An aspartate on a helix of the bacterial UPF0223 protein BL05148 marked this binding site: it hydrogen-bonded directly to the backbone of the starting antibody Fv's CDR-H3 loop. Around it, the target offered hydrophobic patches, small polar side chains and both kinds of charge. All structures and binding outcomes described here were computed, and none was measured.

Target sequence: MEEGYQYPMNEDWSTEEAIDVISFFQAVELAYEKGVERDVLMSAYRRFKEIVPGKAEEKKLCSQFEEASDYSPYQAVKKAKEQTEDTKIKM

Starting Fv: VH: QVQLVQSGAEVKKPGSSVKVSCKASGYTFDLFSISWVRQAPGQGLEWMGRIVHNFGYTNYAQKFQGRVTITADKSTSTAYMELSSLRSEDTAVYYCARGYIIVRLPANLQYWGQGTTVTVSS VL: QSVLTQPPSASGTPGQRVTISCSGSSSNIGRGVVNWYQQLPGTAPKLLIYDNDYRHRGVPDRFSGSKSGTSASLAISGLQSEDEADYYCAAYDDSTKSGVFGGGIKLTVL

This is the structural model for those sequences.
């Protein structure tokens, strides 16, 4: 990552949970930059949803990330869900 | 073209240590983890531990706690597993494997090295 | 000693469907995902199925995974001679904070 911005965070997350949320946002970054393997993005998203099951908090976190990065987690996950081939996702 | 290339076979005496290397290529090293899995002759796969280098996070199976050390060198894209106080039952093929940086998913191992045979005999 | 239990062997004939099982507990399969690995003789394991039911890149669609409660299954339809291998289930076990593998099952194609 060449330019700094902060990932959205929740003080109530354990260290494990915080890393796994960051890992999802990093998978989204990779999708917009070099491309990301579909399984990496989808597994990270599934884990993210386990940590953030509520739609309202998901939208808040993803909007904060998108405002900071210009990358849309929604569009990246949507593209991964729509692909029938298990190939790289590149936004 | 993800590749994990491991160091060569080793023959060791009981009580010594072994350090196996795993050189990664074809991907951004810091965006993934490296796990170590071993397989004794005629036996199943046994998860030993892993390193999530980007976060400075290591995690070892309880059986190996205190004997195993997993490290990584970002400048060479190489992970290492060192197992100390070797016994004959440590004779096995040792694999490295690339996994996700997701802490909760240590068994999602996408690409594997060729394996390193370690023989412990007197 | 395996936290995940698999039968030691199974067999099938070409063209048939075979189901390979894996039993765990509420601390692993019951609260997480299951992955499946194929190991051909003399080779490293290869990821087949990730996150219960998604096929890894390049895996034929005759391989499928499923999970119910604390158990998981790998199904192989249209069985072929090259499917003769060892198969391992794998998961995270929360009680030990570790990755765990099943004991493996040797599939023979007759």
């Amino acid at each position: 990552m060449e330019e700094g911005y902060q990932y959205p965070m929740n003080e109530d997350w354990s260290t494990e949970e915080a890393i796994d949320v960051i890992s999802f946002f990093q998978a989204v970054e990779l999708a917009y930059e070099k491309g990301v393997e579909r399984d990496v993005l989808m597994s990270a998203y599934r884990r993210f949803k386990e940590i953030v099951p509520g739609k309202a908090e998901e939208k808040k976190l993803c909007s904060q990330f998108e405002e900071a990065s210009d990358y849309s987690p929604y569009q990246a996950v949507k593209k991964a869900k729509e692909q029938t081939e298990d190939t790289k996702i590149k936004m | 073209q993800v590749q994990l290339v491991q160091s060569g076979a080793e023959v060791k005496k009981p009580g010594s240590s072994v350090k196996v290397s795993c050189k990664a290529s074809g991907y951004t090293f810091d965006l993934f983890s490296i796990s170590w899995v071993r397989q004794a002759p005629g036996q199943g796969l046994e998860w030993m531990g892993r390193i999530v280098h980007n976060f400075g996070y290591t995690n070892y199976a309880q059986k190996f706690q205190g004997r195993v050390t997993i490290t990584a060198d970002k400048s060479t894209s190489t992970a290492y597993m060192e197992l100390s106080s070797l016994r004959s039952e440590d004779t096995a093929v040792y694999y490295c494997a690339r996994g996700y940086i997701i802490v909760r998913l240590p068994a999602n191992l996408q690409y594997w090295g060729q394996g390193t045979t370690v023989t412990v005999s007197s | 000693q395996s936290v995940l239990t698999q039968p030691p062997s199974a067999s099938g004939t070409p063209g048939q469907r075979v189901t390979i099982s894996c039993s765990g507990s509420s601390s692993n399969i019951g609260r997480g995902v299951v992955n499946w690995y194929q190991q051909l003789p003399g080779t490293a394991p290869k990821l087949l199925i990730y996150d219960n039911d998604y096929r890894h890149r390049g895996v034929p669609d005759r391989f499928s995974g499923s999970k119910s409660g604390t158990s998981a299954s790998l199904a192989i339809s249209g069985l072929q001679s090259e499917d003769e291998a060892d198969y391992y289930c794998a998961a995270y076990d929360d009680s030990t904070k570790s990755g765990v593998f099943g004991g493996g099952i040797k599939l023979t194609v007759l």

Numbering runs sequentially along each chain rather than by an antibody scheme. Binder residues are labelled VH or VL, and unlabelled residues belong to the target. Each candidate was built on and compared with the template, the best design up to that point.

## Candidate 1

VH Asn108Thr with VL Asp51Leu/Arg57Lys weakened the modelled interaction. In the template, VL Asp51 hydrogen-bonded to Ser43 and Arg46, VL Arg57 did so to Asp86, and VH Asn108 grazed Ser43. Leucine's side chain cannot form hydrogen bonds, which may have mattered, but the candidate could not be placed reliably on the target, so its contacts remained unknown.

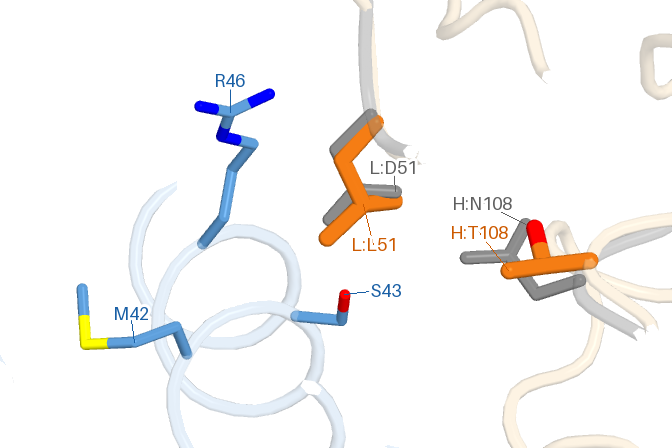
VL Asp51Leu and VH Asn108Thr laid onto the template's pose near Met42, Ser43 and Arg46, with old side chains gray, new ones orange and target residues blue. The close-ups each come from a single predicted structure, whose polar contacts are dashed; the text counts only contacts that most of the models share.

## Candidate 2

With VH Phe32Val and VL Tyr50Lys, the modelled interaction got weaker. The two aromatic rings had rested against Val40 and Asp39, respectively. Losing their broad surfaces was a plausible cost, though no dependable binding geometry emerged to confirm it.

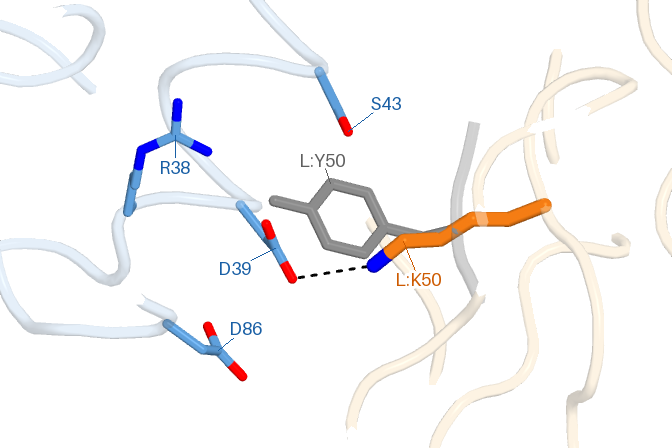
VL Tyr50Lys with Arg38, Asp39, Ser43 and Asp86.

## Candidate 3

VH Leu31Lys/Val52Leu made the modelled interaction much stronger. In CDR-H1, VH Leu31 had packed against Leu30. Lysine kept that contact and added a salt bridge to Glu29, as its hydrocarbon stem and charged tip suit a hydrophobic patch bordered by an acid.

In CDR-H2, VH Leu52 just reached Ile19, where valine had made no lasting contact, and VH Tyr57 also settled against Ile19. These gains apparently outweighed hydrogen bonds lost from VH Gln110 to Glu37 and from VL Tyr54 to Arg46. Both substitutions entered the template.

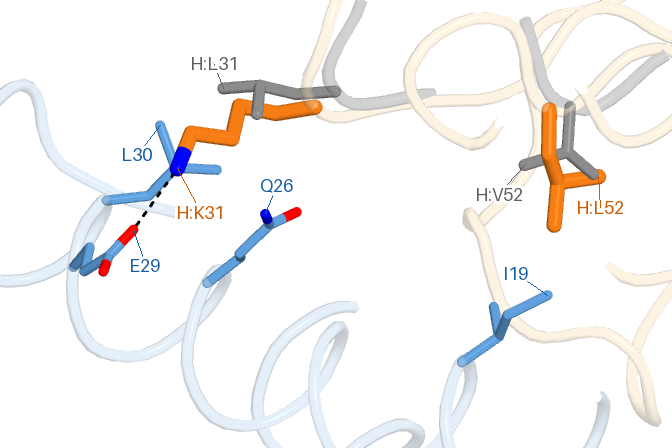
VH Leu31Lys/Val52Leu with Ile19, Gln26, Glu29 and Leu30.

## Candidate 4

After VH Val103Lys/Tyr111His, the modelled interaction was much weaker. VH Val103 in CDR-H3 had nestled against Glu16, Ile19 and Asp20, with its backbone bonded to Asp20. Lysine formed salt bridges to both acids, but the Fv sat differently, and VH His111 lost the tyrosine's faint contact with Glu37. The new charge pairs seemingly could not replace a close fit.

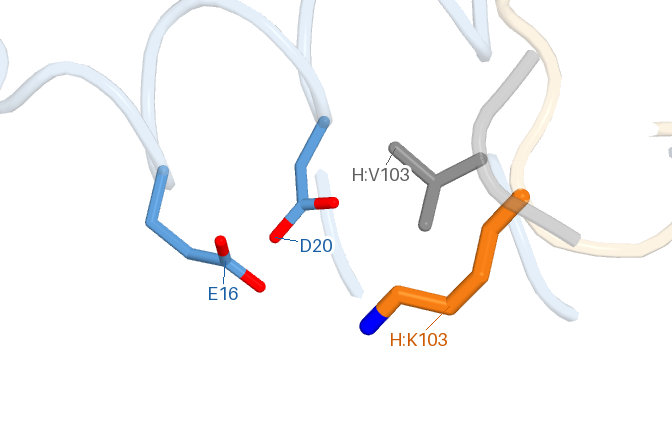
VH Val103Lys near Glu16 and Asp20, with the template laid onto the new pose.

## Candidate 5

Pairing VH Arg104Lys with VL Tyr54Val gave a weaker modelled interaction. Lysine still lay against the like-charged Arg47, and the arginine's backbone hydrogen bond to Asp20 disappeared. In CDR-L2, the short valine lost the tyrosine's packing against Arg46. Two contacts thus went while the possible repulsion stayed.

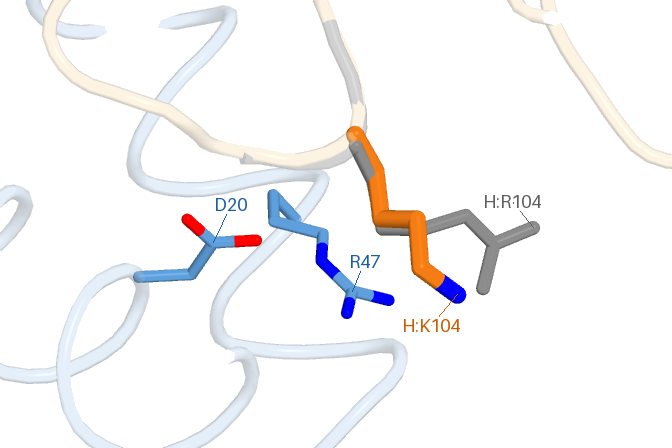
VH Arg104Lys with Asp20 and Arg47.

## Candidate 6

VH Arg98His and VL His56Lys left the modelled interaction weaker. VH Arg98, at the base of CDR-H3, had formed a salt bridge with Glu37, which the shorter, mostly neutral histidine did not maintain. VL Lys56 replaced glancing contacts with salt bridges to Glu37 and Asp39, but these apparently did not compensate.

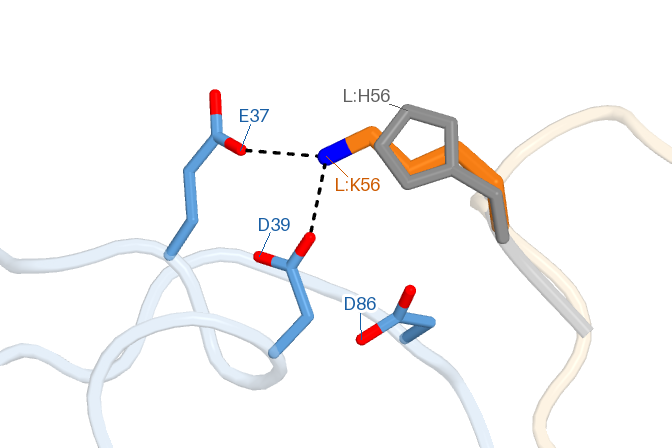
VL His56Lys with Glu37, Asp39 and Asp86.

## Candidate 7

When VH Tyr57Arg/Gln110Val was combined with VL Tyr50Glu, the modelled interaction weakened. VH Arg57 kept the Ile19 contact and paired with Glu16, while VL Glu50, in the framework, paired with Lys34 in an altered pose. Asp39 lost both its hydrogen bond from VH Gln110 and its packing against VL Tyr50. Placing an acid next to Asp39 may have encouraged the shift.

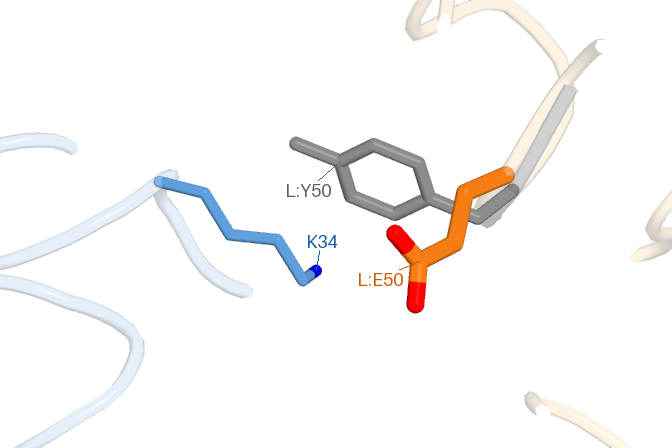
VL Tyr50Glu near Lys34, with the template laid onto the new pose.

## Candidate 8

VH Lys31Tyr with VL Tyr54Trp left the modelled interaction about the same. VH Tyr31 lay against Gln26 and Leu30 and exchanged the Glu29 salt bridge for a hydrogen bond, so it too combined packing with a polar tip. VL Trp54 left Arg46 for Arg38, Thr84 and Glu85. Despite two further hydrogen bonds elsewhere, the exchanges seemed to balance, and the template was retained.

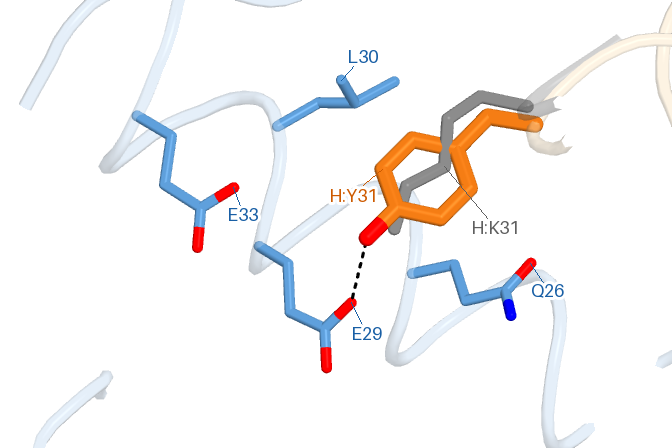
VH Lys31Tyr with Gln26, Glu29, Leu30 and Glu33.

## Candidate 9

The CDR-H2 substitutions VH Asn54His/Phe55Val weakened the modelled interaction. Histidine only brushed Gln26, as asparagine had. VH Phe55 had covered Ile19 and Ile22, whereas valine held neither, and VH Tyr57 also came away from Ile19. Uncovering this hydrophobic patch was the likeliest cost.

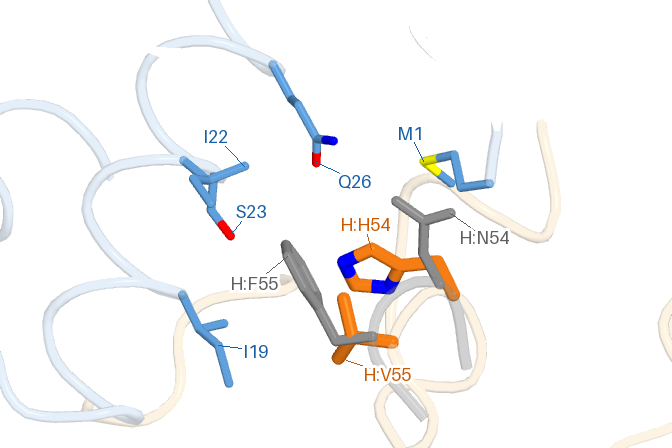
VH Asn54His/Phe55Val with Met1, Ile19, Ile22, Ser23 and Gln26.

## Candidate 10

With VH Thr58Lys/Gln110Lys, the modelled interaction got stronger. VH Gln110 in CDR-H3 had hydrogen-bonded to Asp39. Lysine packed against that residue and formed salt bridges to both it and Glu37, a natural match for neighbouring acids. VH position 58 made no stable target contact before or after, but the two substitutions were not tested apart. Both were carried forward.

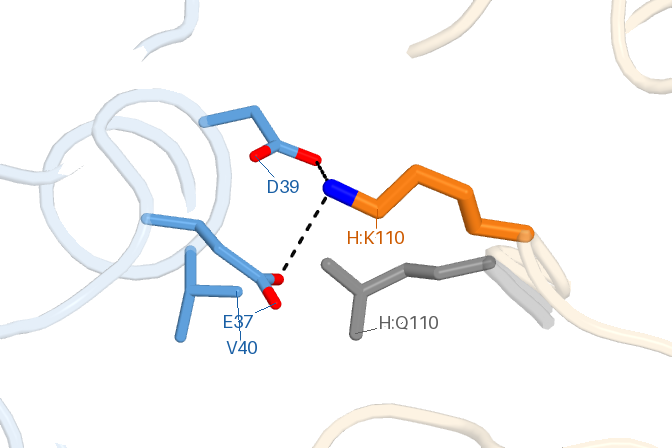
VH Gln110Lys with Glu37, Asp39 and Val40.

## Candidate 11

VH Lys31Ile/Arg98His sharply weakened the modelled interaction. Isoleucine preserved the packing against Leu30 but could not pair with Glu29, and histidine again gave up Glu37. The loss of salt bridges in two separate loops probably accounted for the size of the drop.

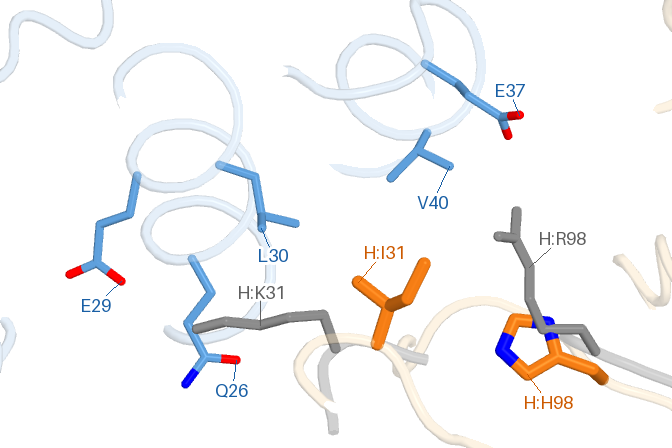
VH Lys31Ile/Arg98His with Gln26, Glu29, Leu30, Glu37 and Val40.

## Candidate 12

In CDR-H3, VH Val103Lys/Leu105His produced a far weaker modelled interaction. VH Lys103 kept the Glu16 contact and the backbone bond to Asp20 but lost Ile19. VH His105 only skimmed Ser43, where leucine had packed. New hydrogen bonds from VH Asn108 to Asp39 and Ser43 did not rescue the candidate, suggesting that this stretch of the loop relied on hydrophobic side chains.

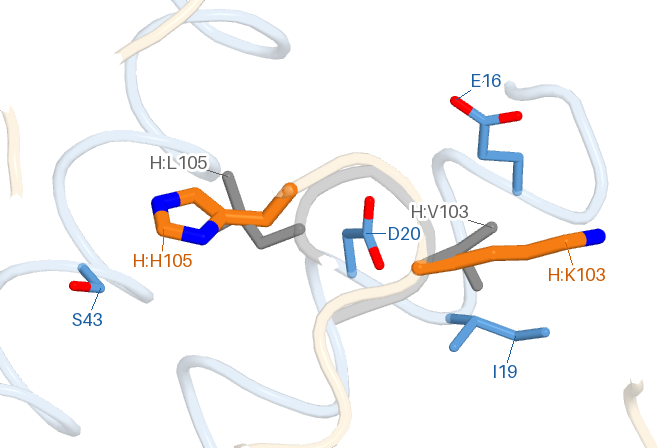
VH Val103Lys/Leu105His with Glu16, Ile19, Asp20 and Ser43.

## Candidate 13

Following VH Phe32Leu/Tyr100Phe, the modelled interaction became much weaker. Both original rings had touched Val40. VH Leu32 made no persistent contact, and VH Phe100 lay against Asp39 and Ser43, so Val40 lost both partners. That may explain why two chemically mild substitutions together cost so much.

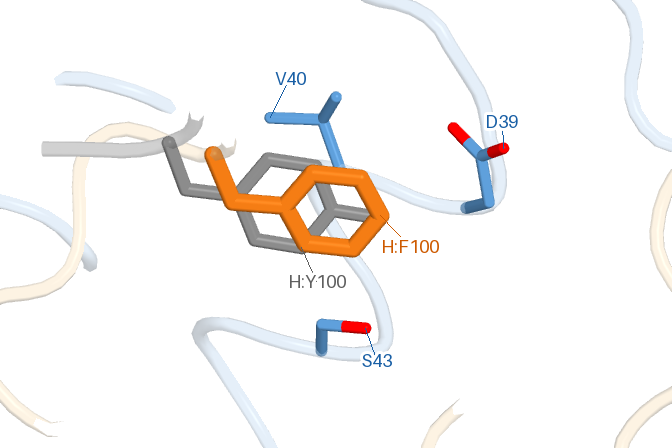
VH Tyr100Phe with Asp39, Val40 and Ser43.

## Candidate 14

VH Phe32Tyr plus VL Asp51Phe greatly weakened the modelled interaction. VH Tyr32 still packed against Val40. VL Asp51 in CDR-L2 had made a hydrogen bond to Ser43 and a salt bridge to Arg46, whereas phenylalanine merely lay against them. Covering polar groups while removing their partner is generally costly, and was the more visible problem here.

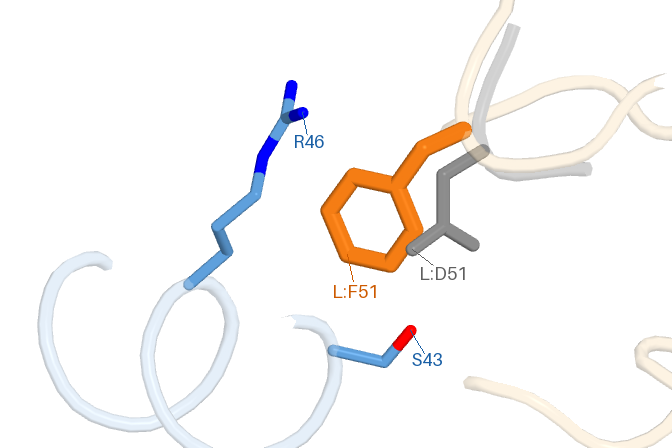
VL Asp51Phe with Ser43 and Arg46.

## Candidate 15

Combining VH Ile101Lys with VL Asp94His made the modelled interaction weaker. VH Lys101 kept the backbone hydrogen bond to Ser23 and reached Gln26, but lost the isoleucine's packing against Ser23. VL position 94, in CDR-L3, had no regular target contact in either form. The contacts did not clearly explain the result.

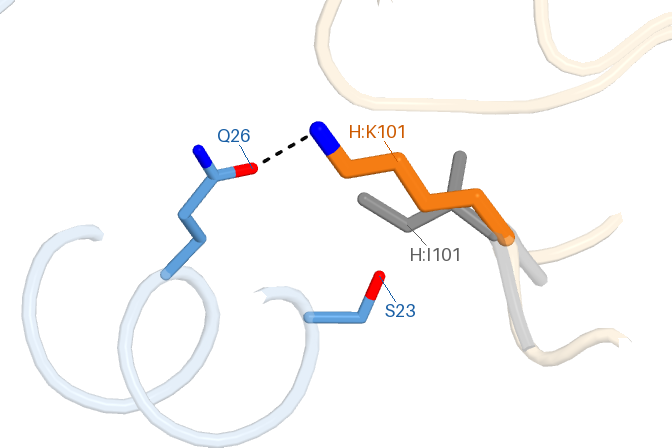
VH Ile101Lys with Ser23 and Gln26.

## Candidate 16

VH Asn54Arg/Ile101Pro/Lys110Gln strengthened the modelled interaction. Where VH Asn54 had hardly reached Gln26, the longer arginine hydrogen-bonded to both Gln26 and Tyr7. VH Pro101 gave up packing against Ser23 but kept the backbone bond, and its ring may have stiffened CDR-H3. VH Lys31 also gained contacts with Gln26 and a salt bridge to Glu33.

Restoring VH Gln110 removed that position's salt bridges to Glu37 and Asp39, so they were dispensable in this combination. All three substitutions entered the template, their individual contributions unresolved.

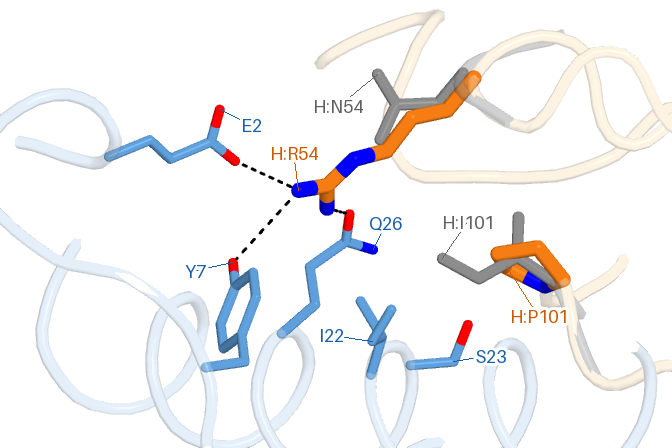
VH Asn54Arg/Ile101Pro with Glu2, Tyr7, Ile22, Ser23 and Gln26.

## Candidate 17

With VH His53Asp and VL His56Phe, the modelled interaction was essentially unchanged. Neither residue at VH position 53 engaged the target steadily. VL Phe56 packed against Asp39, which histidine had only grazed, but VH Lys31 lost Leu30 and Glu33. Gains and losses appeared to cancel, and neither substitution was kept.

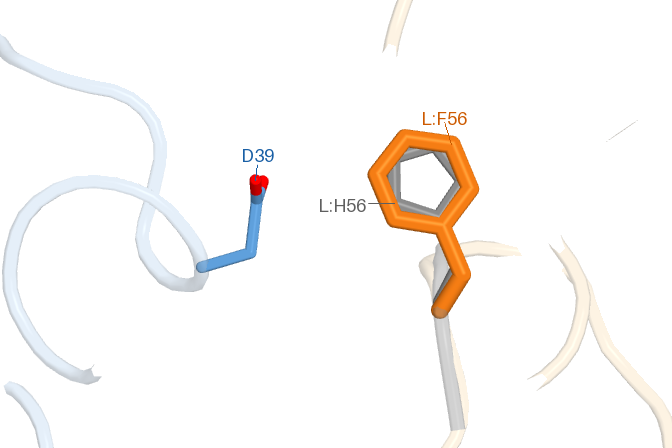
VL His56Phe with Asp39.

## The resulting design

Candidate 16 was the best overall, with a modelled interaction far stronger than that of the starting Fv and a confidently predicted interface. It differed from the start by VH Leu31Lys/Val52Leu/Asn54Arg/Thr58Lys/Ile101Pro.

Final Fv: VH: QVQLVQSGAEVKKPGSSVKVSCKASGYTFDKFSISWVRQAPGQGLEWMGRILHRFGYKNYAQKFQGRVTITADKSTSTAYMELSSLRSEDTAVYYCARGYPIVRLPANLQYWGQGTTVTVSS VL: QSVLTQPPSASGTPGQRVTISCSGSSSNIGRGVVNWYQQLPGTAPKLLIYDNDYRHRGVPDRFSGSKSGTSASLAISGLQSEDEADYYCAAYDDSTKSGVFGGGIKLTVL

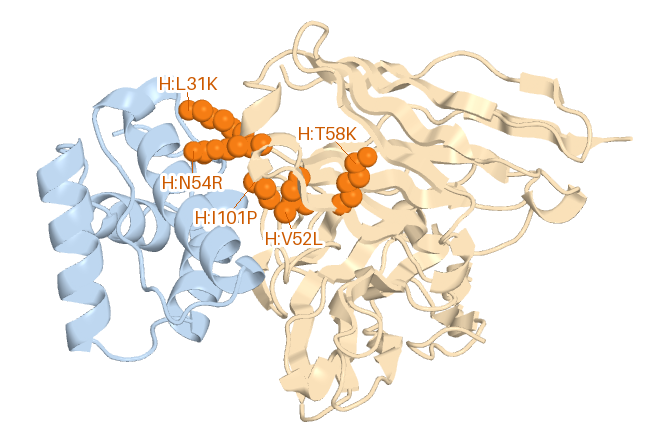
The final complex, with the target pale blue, the binder pale orange and side chains that differ from the start as orange spheres.

## What the predictions favored

The predictions favored a closely fitting, largely hydrophobic CDR-H3. VH Tyr100 lay against Ser23, Ala27 and Val40, VH Ile102 against Asp20, Ala44 and Arg47, and VH Leu105 against Ser43, while the compact VH Pro101 and VH Val103 offered their backbones to Ser23 and Asp20. Aromatic rings covered the adjoining hydrophobic surface, with VH Phe55 on Ile19 and Ile22, VH Tyr57 on Ile19, and VH Phe32 finally on Leu30.

Around this core, they favored polar groups matched to particular partners: arginine at VH 98 for Glu37, arginine at VH 54 for Tyr7 and Gln26, and aspartate at VL 51 for Ser43 and Arg46. VH 31 suited a long side chain with a polar tip, such as lysine or perhaps tyrosine.

The predictions disfavored candidates that shrank the contacting aromatics, put lysine at VH 101 or VH 103, replaced VH Arg98 with histidine, charged VL 50 or made VL 51 hydrophobic. Because substitutions always came in groups, these preferences remain inferences. New salt bridges tended to accompany a stronger modelled interaction when the existing packing and charge pairs survived, and a weaker one when they came at the expense of those contacts.